# Editing a minibinder against a 6-phosphogluconate dehydrogenase NADP-binding domain

The target is a 6-phosphogluconate dehydrogenase NADP-binding domain-containing protein from leotiomyceta.

Target sequence: MGLGMSLNLQKYFQANGLPPLRYSNRTISKGDALHDMGAGPEEFGALVQKSDVIFTMISTDDVLVDLLKKAAAMEISLNGKIFVDTSTLHPDTSEWAAKHLSGHGATFIAAPVFGASPVAAAGKLIFAVAGPAAAVTTVRPLIINIMGRCIIDMGEDVRKSSLLKISG

Starting binder sequence: SERRRRFERDLKEFRRLIARFNRLVREFEKDDSDEIEAELKRIARQMLELMDRNPEEFARYPREIRGIAGAYAWLTSNAQIVLALAQ

Predicted complex (target, then binder):
């Protein structure tokens, strides 16, 4: 899932002459296809520092919580950064993430995806997106026709995207 | 209570909408037509309306499904990829 999305985003950056995608993964070899396409591995802290928009695809809620606490504990400003989580989260976790990041001048978007790994590779995932309207507008061009075929607007309450996803 | 009975009715409808949504997701994987896209969005709006009618109940609903143990684990993938845009 995350690899297919990442490859499509890197292909877009390369085709448009944009700087290479930065990526971080606890298992280095899982990023080898990305690296072969020109994306750059980074430590998580450095990745956050150098980036305006950070997409996450994680295995459990606790992993996301740990990453966002680590980001806030860094001696750098998170002001203006947008974190977009594409995982399946409990609505309470999504709400916590939104409040946590807002307290540090950043923004959280809950954007769980629908579709199997071949759909991800084809860039035709469905994203159910919730978050502040301005932030959603900013990240929409990085999603539509790159990683996703369809964006479903779930409004500004991040709980609602997460609830839709876990209810399936 | 009347509030509880309304939620039980709306939860049944919410579950029906989820089942239809999931079927359409599978159809959309085979045929990504504008018509299926519009129907997915229509169903999502209907689900939002049910959540908005029952805000406290839908806030508690995920915890009640899990019973005593709390939250479900949703992802089985061992891969974690954190992505960012270059500035």
């Amino acid at each position: 899932m995350g690899l297919g999305m990442s490859l499509n985003l890197q292909k877009y950056f390369q085709a448009n002459g944009l700087p290479p995608l930065r990526y971080s993964n606890r298992t280095i070899s899982k990023g080898d296809a990305l690296h072969d396409m020109g994306a750059g591995p980074e430590e998580f802290g450095a990745l956050v520092q150098k980036s305006d928009v950070i997409f996450t695809m994680i295995s459990t809620d606790d992993v996301l919580v740990d990453l966002l606490k680590k980001a806030a504990a860094m001696e750098i400003s998170l002001n203006g950064k947008i974190f977009v989580d594409t995982s399946t989260l409990h609505p309470d976790t999504s709400e916590w993430a939104a409040k946590h990041l807002s307290g540090h001048g950043a923004t959280f978007i809950a954007a769980p995806v629908f579709g199997a790994s071949p759909v991800a590779a084809a860039g035709k995932l469905i994203f159910a997106v919730a978050g502040p309207a301005a932030a959603v507008t900013t990240v929409r061009p990085l999603i539509i026709n790159i990683m996703g075929r369809c964006i479903i607007d779930m409004g500004e309450d991040v709980r609602k995207s997460s609830l839709l996803k876990i209810s399936g | 209570s009347e509030r509880r009975r309304r939620f039980e009715r709306d939860l049944k409808e919410f579950r029906r909408l989820i089942a239809r949504f999931n079927r359409l997701v599978r159809e959309f994987e085979k045929d990504d037509s504008d018509e299926i896209e519009a129907e997915l969005k229509r169903i999502a709006r209907q689900m939002l309306e049910l959540m908005d009618r029952n805000p406290e109940e839908f806030a508690r609903y995920p915890r009640e499904i899990r019973g005593i143990a709390g939250a479900y684990a949703w992802l089985t993938s061992n891969a974690q990829i954190v992505l960012a845009l270059a500035q």

Nothing here was tested at the bench: all structures and effects on binding are a model's predictions.

## Helix 3 and the loop beyond it

The first variant is Arg63Thr, in binder helix 3. In the starting design, our initial baseline, Arg63 forms a salt bridge with target Asp92 but lies near the like-charged target Arg159. Predicted binding is essentially unchanged. Thr63 hydrogen-bonds to target His90 instead, and losing an attraction along with a repulsion may roughly balance out. Edits that make no difference are not carried forward.

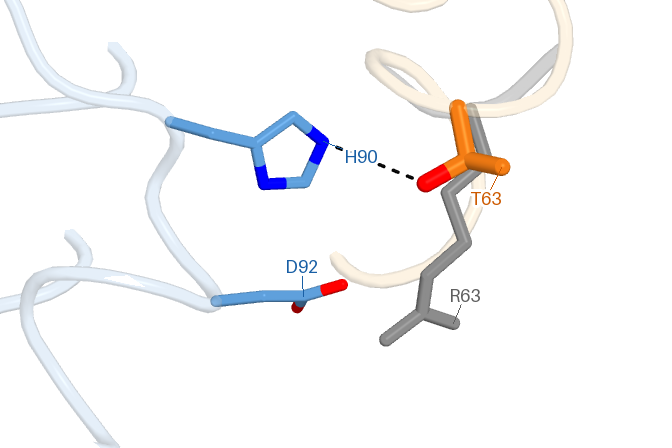
Arg63Thr beside target His90 and Asp92, with the old side chain gray, the new one orange and target residues blue. Only one of the repeated predictions is pictured each time, with dashes for its possible hydrogen bonds; some don't hold up in repeat predictions, and the text doesn't count them.

Trp74Glu replaces a binder loop residue that has no stable contact with the target. The calculation shows no preference. Glu74 finds no partner either, which probably explains why so drastic a swap matters so little.

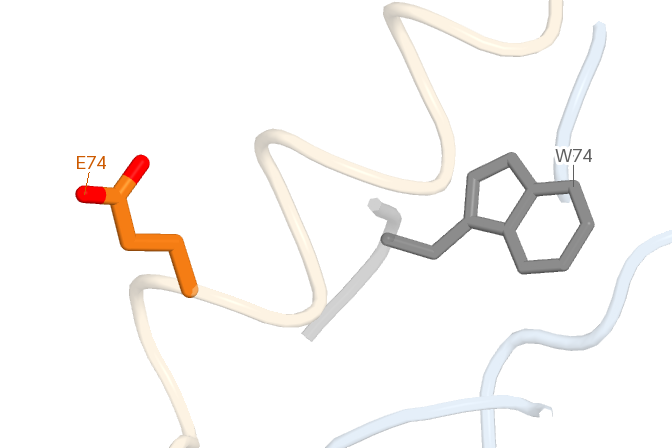
Trp74Glu, with the old binder overlaid on the new pose and no target residue near enough to draw.

## Around the target's charged residues

The next variant is Asp34Ser + Asp52Ser + Ala59Asp + Val82Lys. In binder helix 2, Asp34 and Asp52 form salt bridges with target Arg149 and Lys160, respectively. Ala59, in helix 3, makes a backbone hydrogen bond to target Arg159, while Val82, in the binder's strand, pairs with target Ser24 and rests against Phe44, Leu47 and Thr56.

The modelled interface deteriorates. The pose shifts, and neither serine holds on to the target. Asp59 gains a salt bridge to Arg159, but Lys82 gives up its hydrophobic site and ends up near the positive target Arg22. The new ion pair apparently cannot repay these losses.

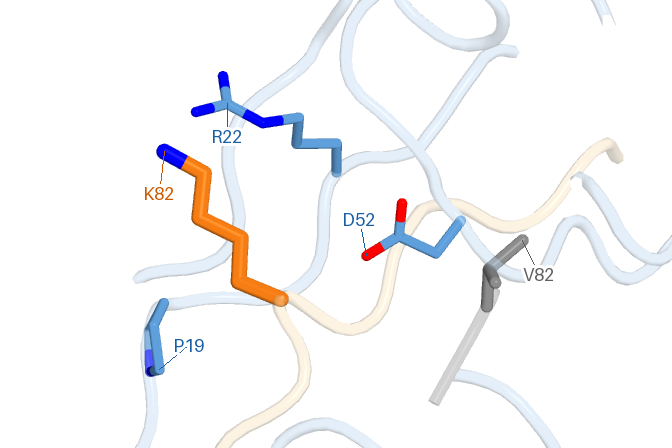
Val82Lys with target Pro19, Arg22 and Asp52, the old binder overlaid on the new pose.

Consider Ile18Ser + Asp32Lys + Met51Val + Phe58Tyr. Binder Ile18, in helix 1, touches target Ser167, and Asp32, in the following loop, pairs with target Lys124 and Arg149. Met51 (helix 2) and Phe58 (helix 3) both lean on target Leu163, and Met51 also reaches Lys160.

The combination is computed to be strongly unfavorable. The model cannot place this binder reliably, so new contacts cannot be read. Putting lysine between positive target residues is a plausible cause, as is shrinking the hydrophobic side chains.

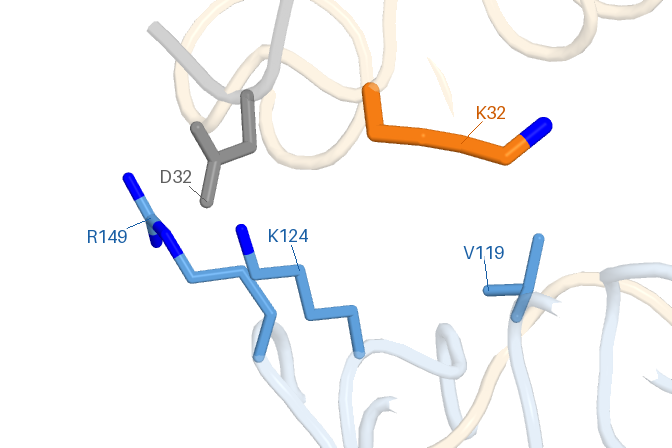
Asp32Lys near target Val119, Lys124 and Arg149, with the variant overlaid on the earlier pose.

Ala59Arg changes the helix 3 alanine whose backbone bonds to target Arg159. Predicted binding is improved. Arg59 keeps that bond, lies along Arg159 and forms a salt bridge with target Glu95. The bridge and added packing seem to outweigh the nearby like charge, so judge a charged edit by everything within its reach. This variant becomes the baseline.

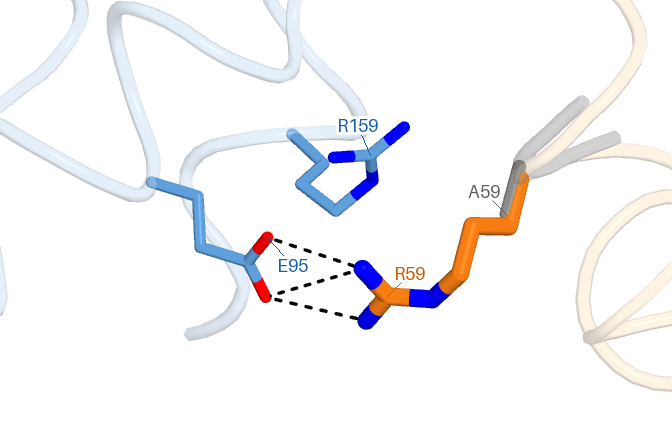
Ala59Arg with target Glu95 and Arg159.

Next comes Glu37Ile + Arg66Tyr + Ala69Asn + Gln87Asn. Binder Glu37, in helix 2, forms a salt bridge with target Arg149 and touches Cys150. Arg66 in helix 3 and Ala69 in the loop have no lasting contacts in this baseline, and the terminal Gln87 only grazes target Lys50 and Asp52.

The set is favored by the calculation. Ile37 packs against target Ile126, Arg149 and Cys150, while Tyr66 rests on target Ile166 and hydrogen-bonds to its backbone. Asn87 bonds to target Asp52, and Asn69 stays free. In helix 1, Ile18 gains contact with target Leu164. Added nonpolar packing may well repay the lost salt bridge, though no single edit can be credited. All four join Arg59 in the baseline.

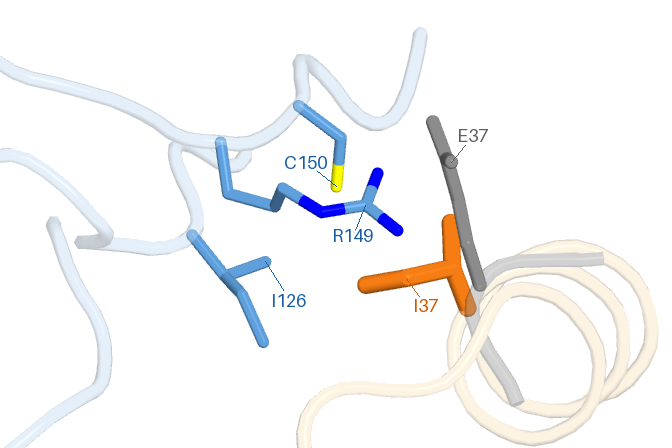
Glu37Ile with target Ile126, Arg149 and Cys150.

## Hydrophobic packing in the helices and strand

In Asn22Asp + Leu48Val + Phe58Tyr + Val82Ile, binder Asn22 of helix 1 starts out brushing target Phe114 and Gly168, and Leu48 of helix 2 lies against target Met154 and Lys160. Phe58 covers target Leu163, and Val82 touches target Phe44 and Thr56.

Here predicted binding is reduced. Asp22 remains peripheral, Val48 and Tyr58 keep their partners, and Ile82 adds target Leu47 and Leu67. However, binder Phe14 and Ile18 lose packing around target Leu163 and Leu164, suggesting that helix 1 sits less snugly.

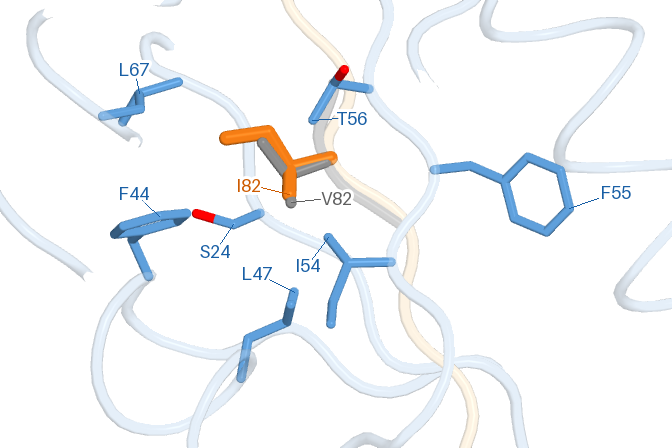
Val82Ile among target Ser24, Phe44, Leu47, Thr56 and Leu67.

Leu48Met alters only the binder leucine against target Met154 and Lys160. The edit is computed to be neutral. Met48 keeps the same partners, so a flexible hydrophobic chain of similar size seems to serve equally well.

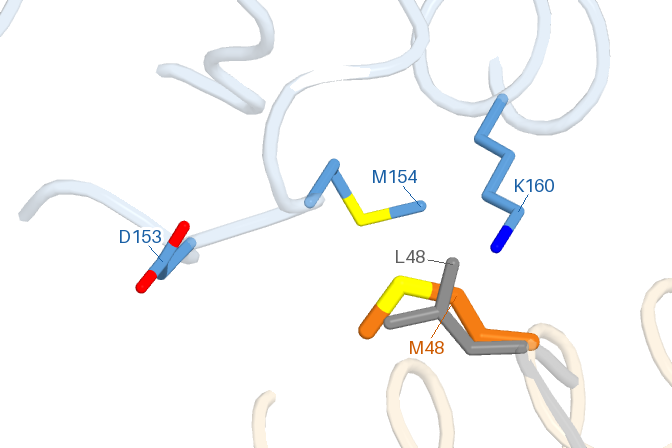
Leu48Met with target Asp153, Met154 and Lys160.

Leu85Ala trims a binder strand residue that packs against target Phe13, Val53 and Leu142. The modelled interface holds about level. Ala85 still touches Phe13 and makes backbone hydrogen bonds with target Asp52 and Val53, so main-chain pairing may matter more here than bulk.

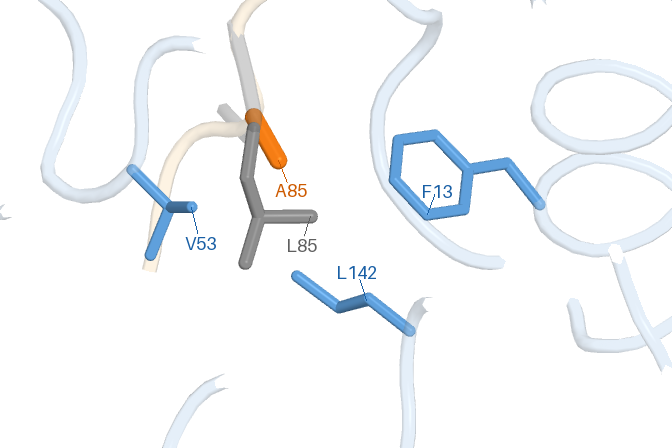
Leu85Ala with target Phe13, Val53 and Leu142.

## Helix 1 aromatics, the loop and the strand

Phe14Leu + Phe21Met + Ala79Ser + Leu85Ile spans the binder. In helix 1, Phe14 contacts target Leu163 and Ser167, and Phe21 contacts target Phe114 and Ile152. Loop residue Ala79 skims target Asn25 and Met57, and Leu85 occupies the site just described.

The calculation strongly disfavors this variant. Leu14 loses hold of the target, and Met21 trades Ile152 for Leu164. Ser79 stays marginal, while Ile85 remains packed. Since position 85 tolerates even alanine, the missing aromatic rings are the likelier cause.

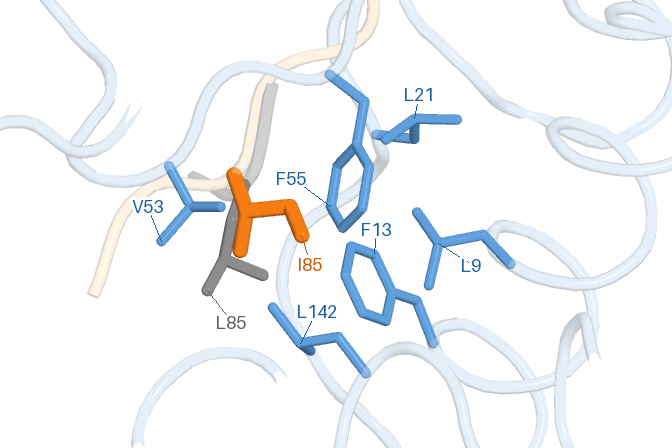
Leu85Ile among target Phe13, Val53, Phe55 and Leu142.

Tyr72Phe removes the hydroxyl from a binder loop residue touching target Thr88. Predicted binding is about the same. Phe72 makes no persistent contact, implying that the touch on Thr88 contributes little.

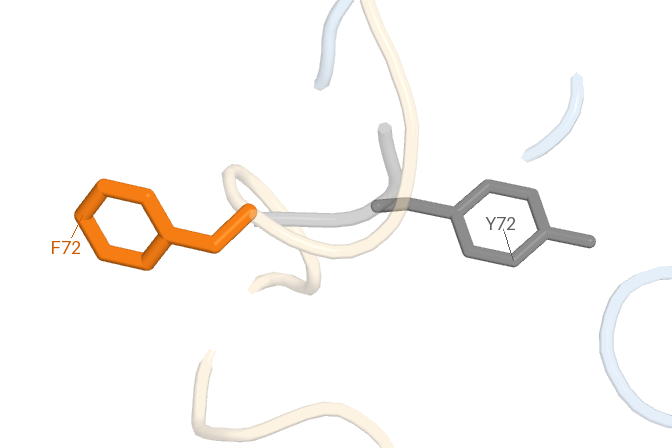
Tyr72Phe, with the old binder overlaid on the new pose and no target residue within drawing range.

Ala84Trp enlarges a binder strand residue that touches target Leu47 and pairs with the backbone of target Arg22. It is neither favored nor disfavored. Trp84 packs against target Ser24, Leu47 and Ile54 but loses the backbone bond, perhaps an even exchange.

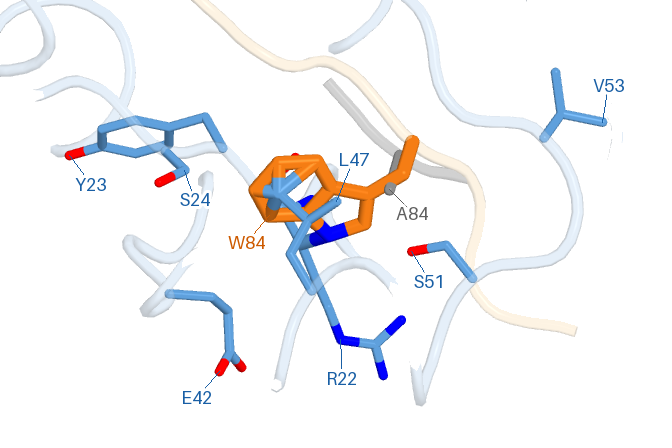
Ala84Trp near target Arg22, Ser24 and Leu47.

Now take Phe21Tyr + Phe28Met + Ile37Met + Gln80Lys. Binder Phe21 lies on target Phe114 and Ile152, while Phe28 (helix 1) and Ile37 share target Ile126 and Arg149. Gln80, just before the strand, makes a backbone hydrogen bond to target Asn25 and touches Ile58.

The result is computed to be unfavorable. Tyr21 and Met28 retain their partners, but Met37 loses Ile126 and Lys80 has no stable contact. Either loss could contribute, and flexible methionines may fit less firmly than the residues they replace.

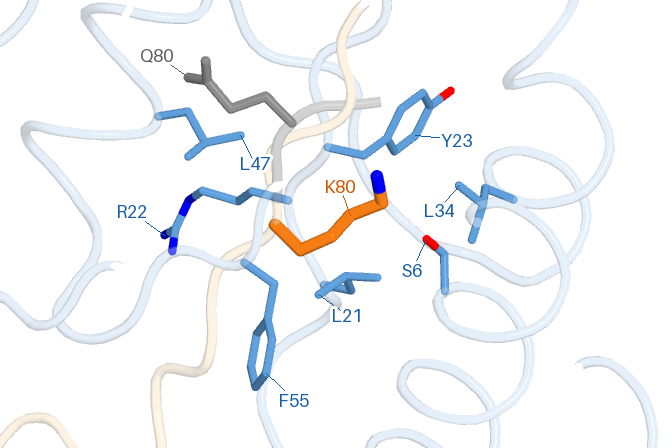
Gln80Lys with target Leu21, Arg22, Tyr23 and Phe55, the old binder overlaid on the new pose.

## The strand region and helix 3

Ala86Ser edits a binder residue just past the strand, in glancing contact with target Pro19, Pro20 and Arg22. The modelled interface is no better or worse. Ser86 also brushes target Lys50 and Ser51, but its hydroxyl finds no hydrogen bond to exploit.

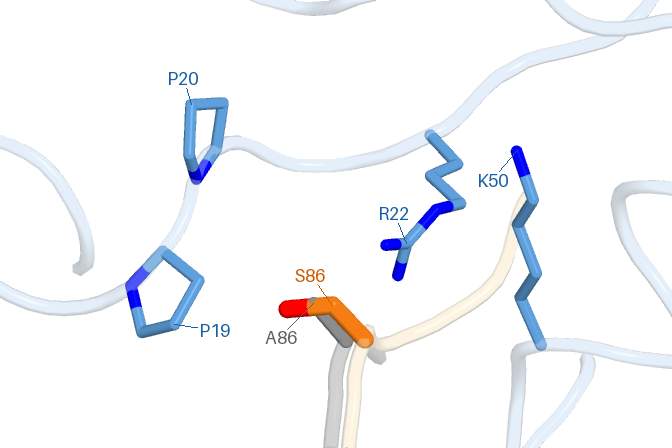
Ala86Ser near target Pro19, Pro20, Arg22 and Lys50.

Val82Ile now appears alone, replacing the binder valine that pairs with target Ser24 and touches Phe44 and Thr56. Predicted binding is unchanged. Ile82 instead packs against target Gly2, Met5, Ser6 and Phe55, with backbone bonds to Phe55 and Thr56, suggesting that the strand can settle in another alignment. The earlier setback involving this edit therefore probably owes more to its companions.

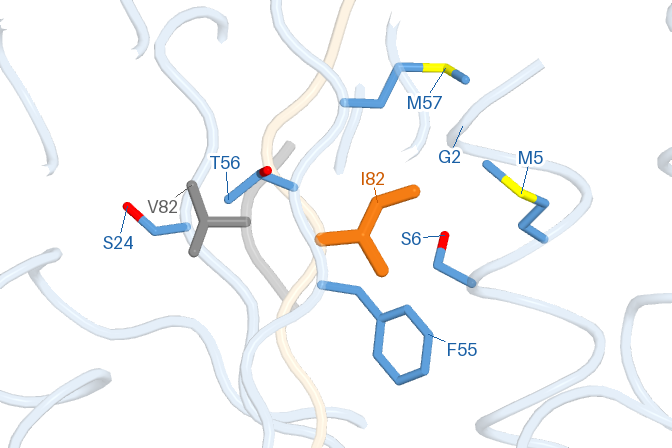
Val82Ile with target Gly2, Met5, Ser6, Phe55 and Thr56.

Phe58Asn puts a small amide in place of the helix 3 ring on target Leu163. The modelled interface deteriorates sharply. Asn58 still touches Leu163, but binder Phe14 loses that residue, Ile18 loses target Leu164, and Arg59 loses its backbone bond to target Arg159. The ring probably both covers the leucine and braces the neighboring helices, jobs a polar amide does poorly.

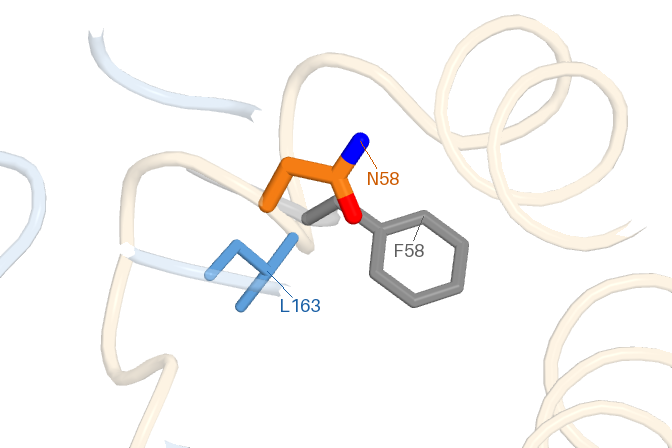
Phe58Asn beside target Leu163.

Ala84Gly removes the binder methyl group that touches target Leu47. The calculation is indifferent. Gly84 loses that contact but keeps the backbone bond to target Arg22. With glycine, alanine and tryptophan all comparable, side-chain size seems unimportant here.

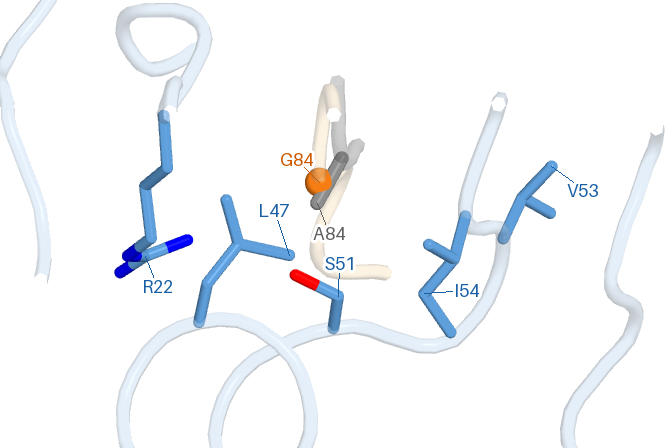
Ala84Gly near target Arg22, Leu47 and Ile54.

Arg59Leu + Tyr72Phe + Ser77Val + Ala79Asp edits helix 3 and its loop. Binder Arg59 engages target Glu95 and Arg159, Tyr72 touches target Thr88, Ser77 is free, and Ala79 barely reaches target Asn25 and Met57.

Predicted binding is greatly reduced. Leu59 packs against target Arg159, Lys160 and Leu163, but the Glu95 bridge and the backbone bond are gone, and helix 1 again loses packing. Phe72 is unengaged, Val77 grazes target Ser59, and Asp79 gains a salt bridge with target Lys30. Tyr72Phe alone is neutral and Arg59 helps on its own, so losing the arginine is the leading suspect.

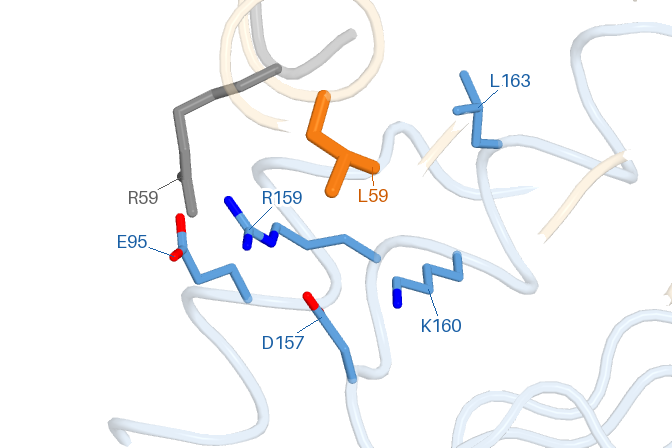
Arg59Leu with target Glu95, Arg159, Lys160 and Leu163.

## The resulting complex

The best design carries Glu37Ile + Ala59Arg + Arg66Tyr + Ala69Asn + Gln87Asn. Its predicted binding is improved over the start, and its interface is modelled with confidence.

Final binder sequence: SERRRRFERDLKEFRRLIARFNRLVREFEKDDSDEIIAELKRIARQMLELMDRNPEEFRRYPREIYGINGAYAWLTSNAQIVLALAN

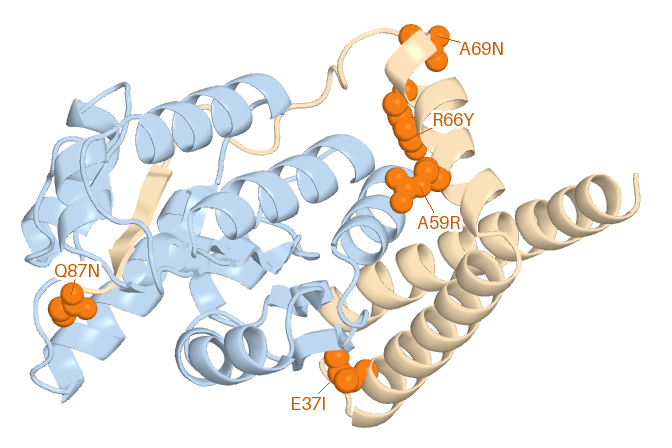
The whole final complex, with the target pale blue, the binder pale orange and side chains that differ from the start as orange spheres.

## What this target wants from a binder

The predictions favor hydrophobic cover for the target helix bearing Leu163 and Leu164, supplied by binder Phe14, Ile18, Met47, Met51 and especially Phe58. Nearby, position 48 accepts leucine or methionine. They also favor designs with Phe21 on target Phe114, Phe28 and Ile37 around target Ile126, and Tyr66 on target Ile166, although these positions were only edited in groups.

Among charges, the clearest computed preference is binder Arg59 reaching target Glu95. Grouped edits also support keeping binder Asp32, Asp34 and Asp52 opposite target Lys124, Arg149 and Lys160.

The binder's strand, residues 81 to 85, pairs with the target's backbone and tolerates varied nonpolar residues at 82, 84 and 85. The single edits at binder positions 63, 72, 74 and 86 offer no predicted gain.

Above all, the calculations advise against a small polar residue at binder position 58. Less certainly, they disfavor lysine at 32, 80 or 82, removing the rings at 14 and 21, and giving up Arg59.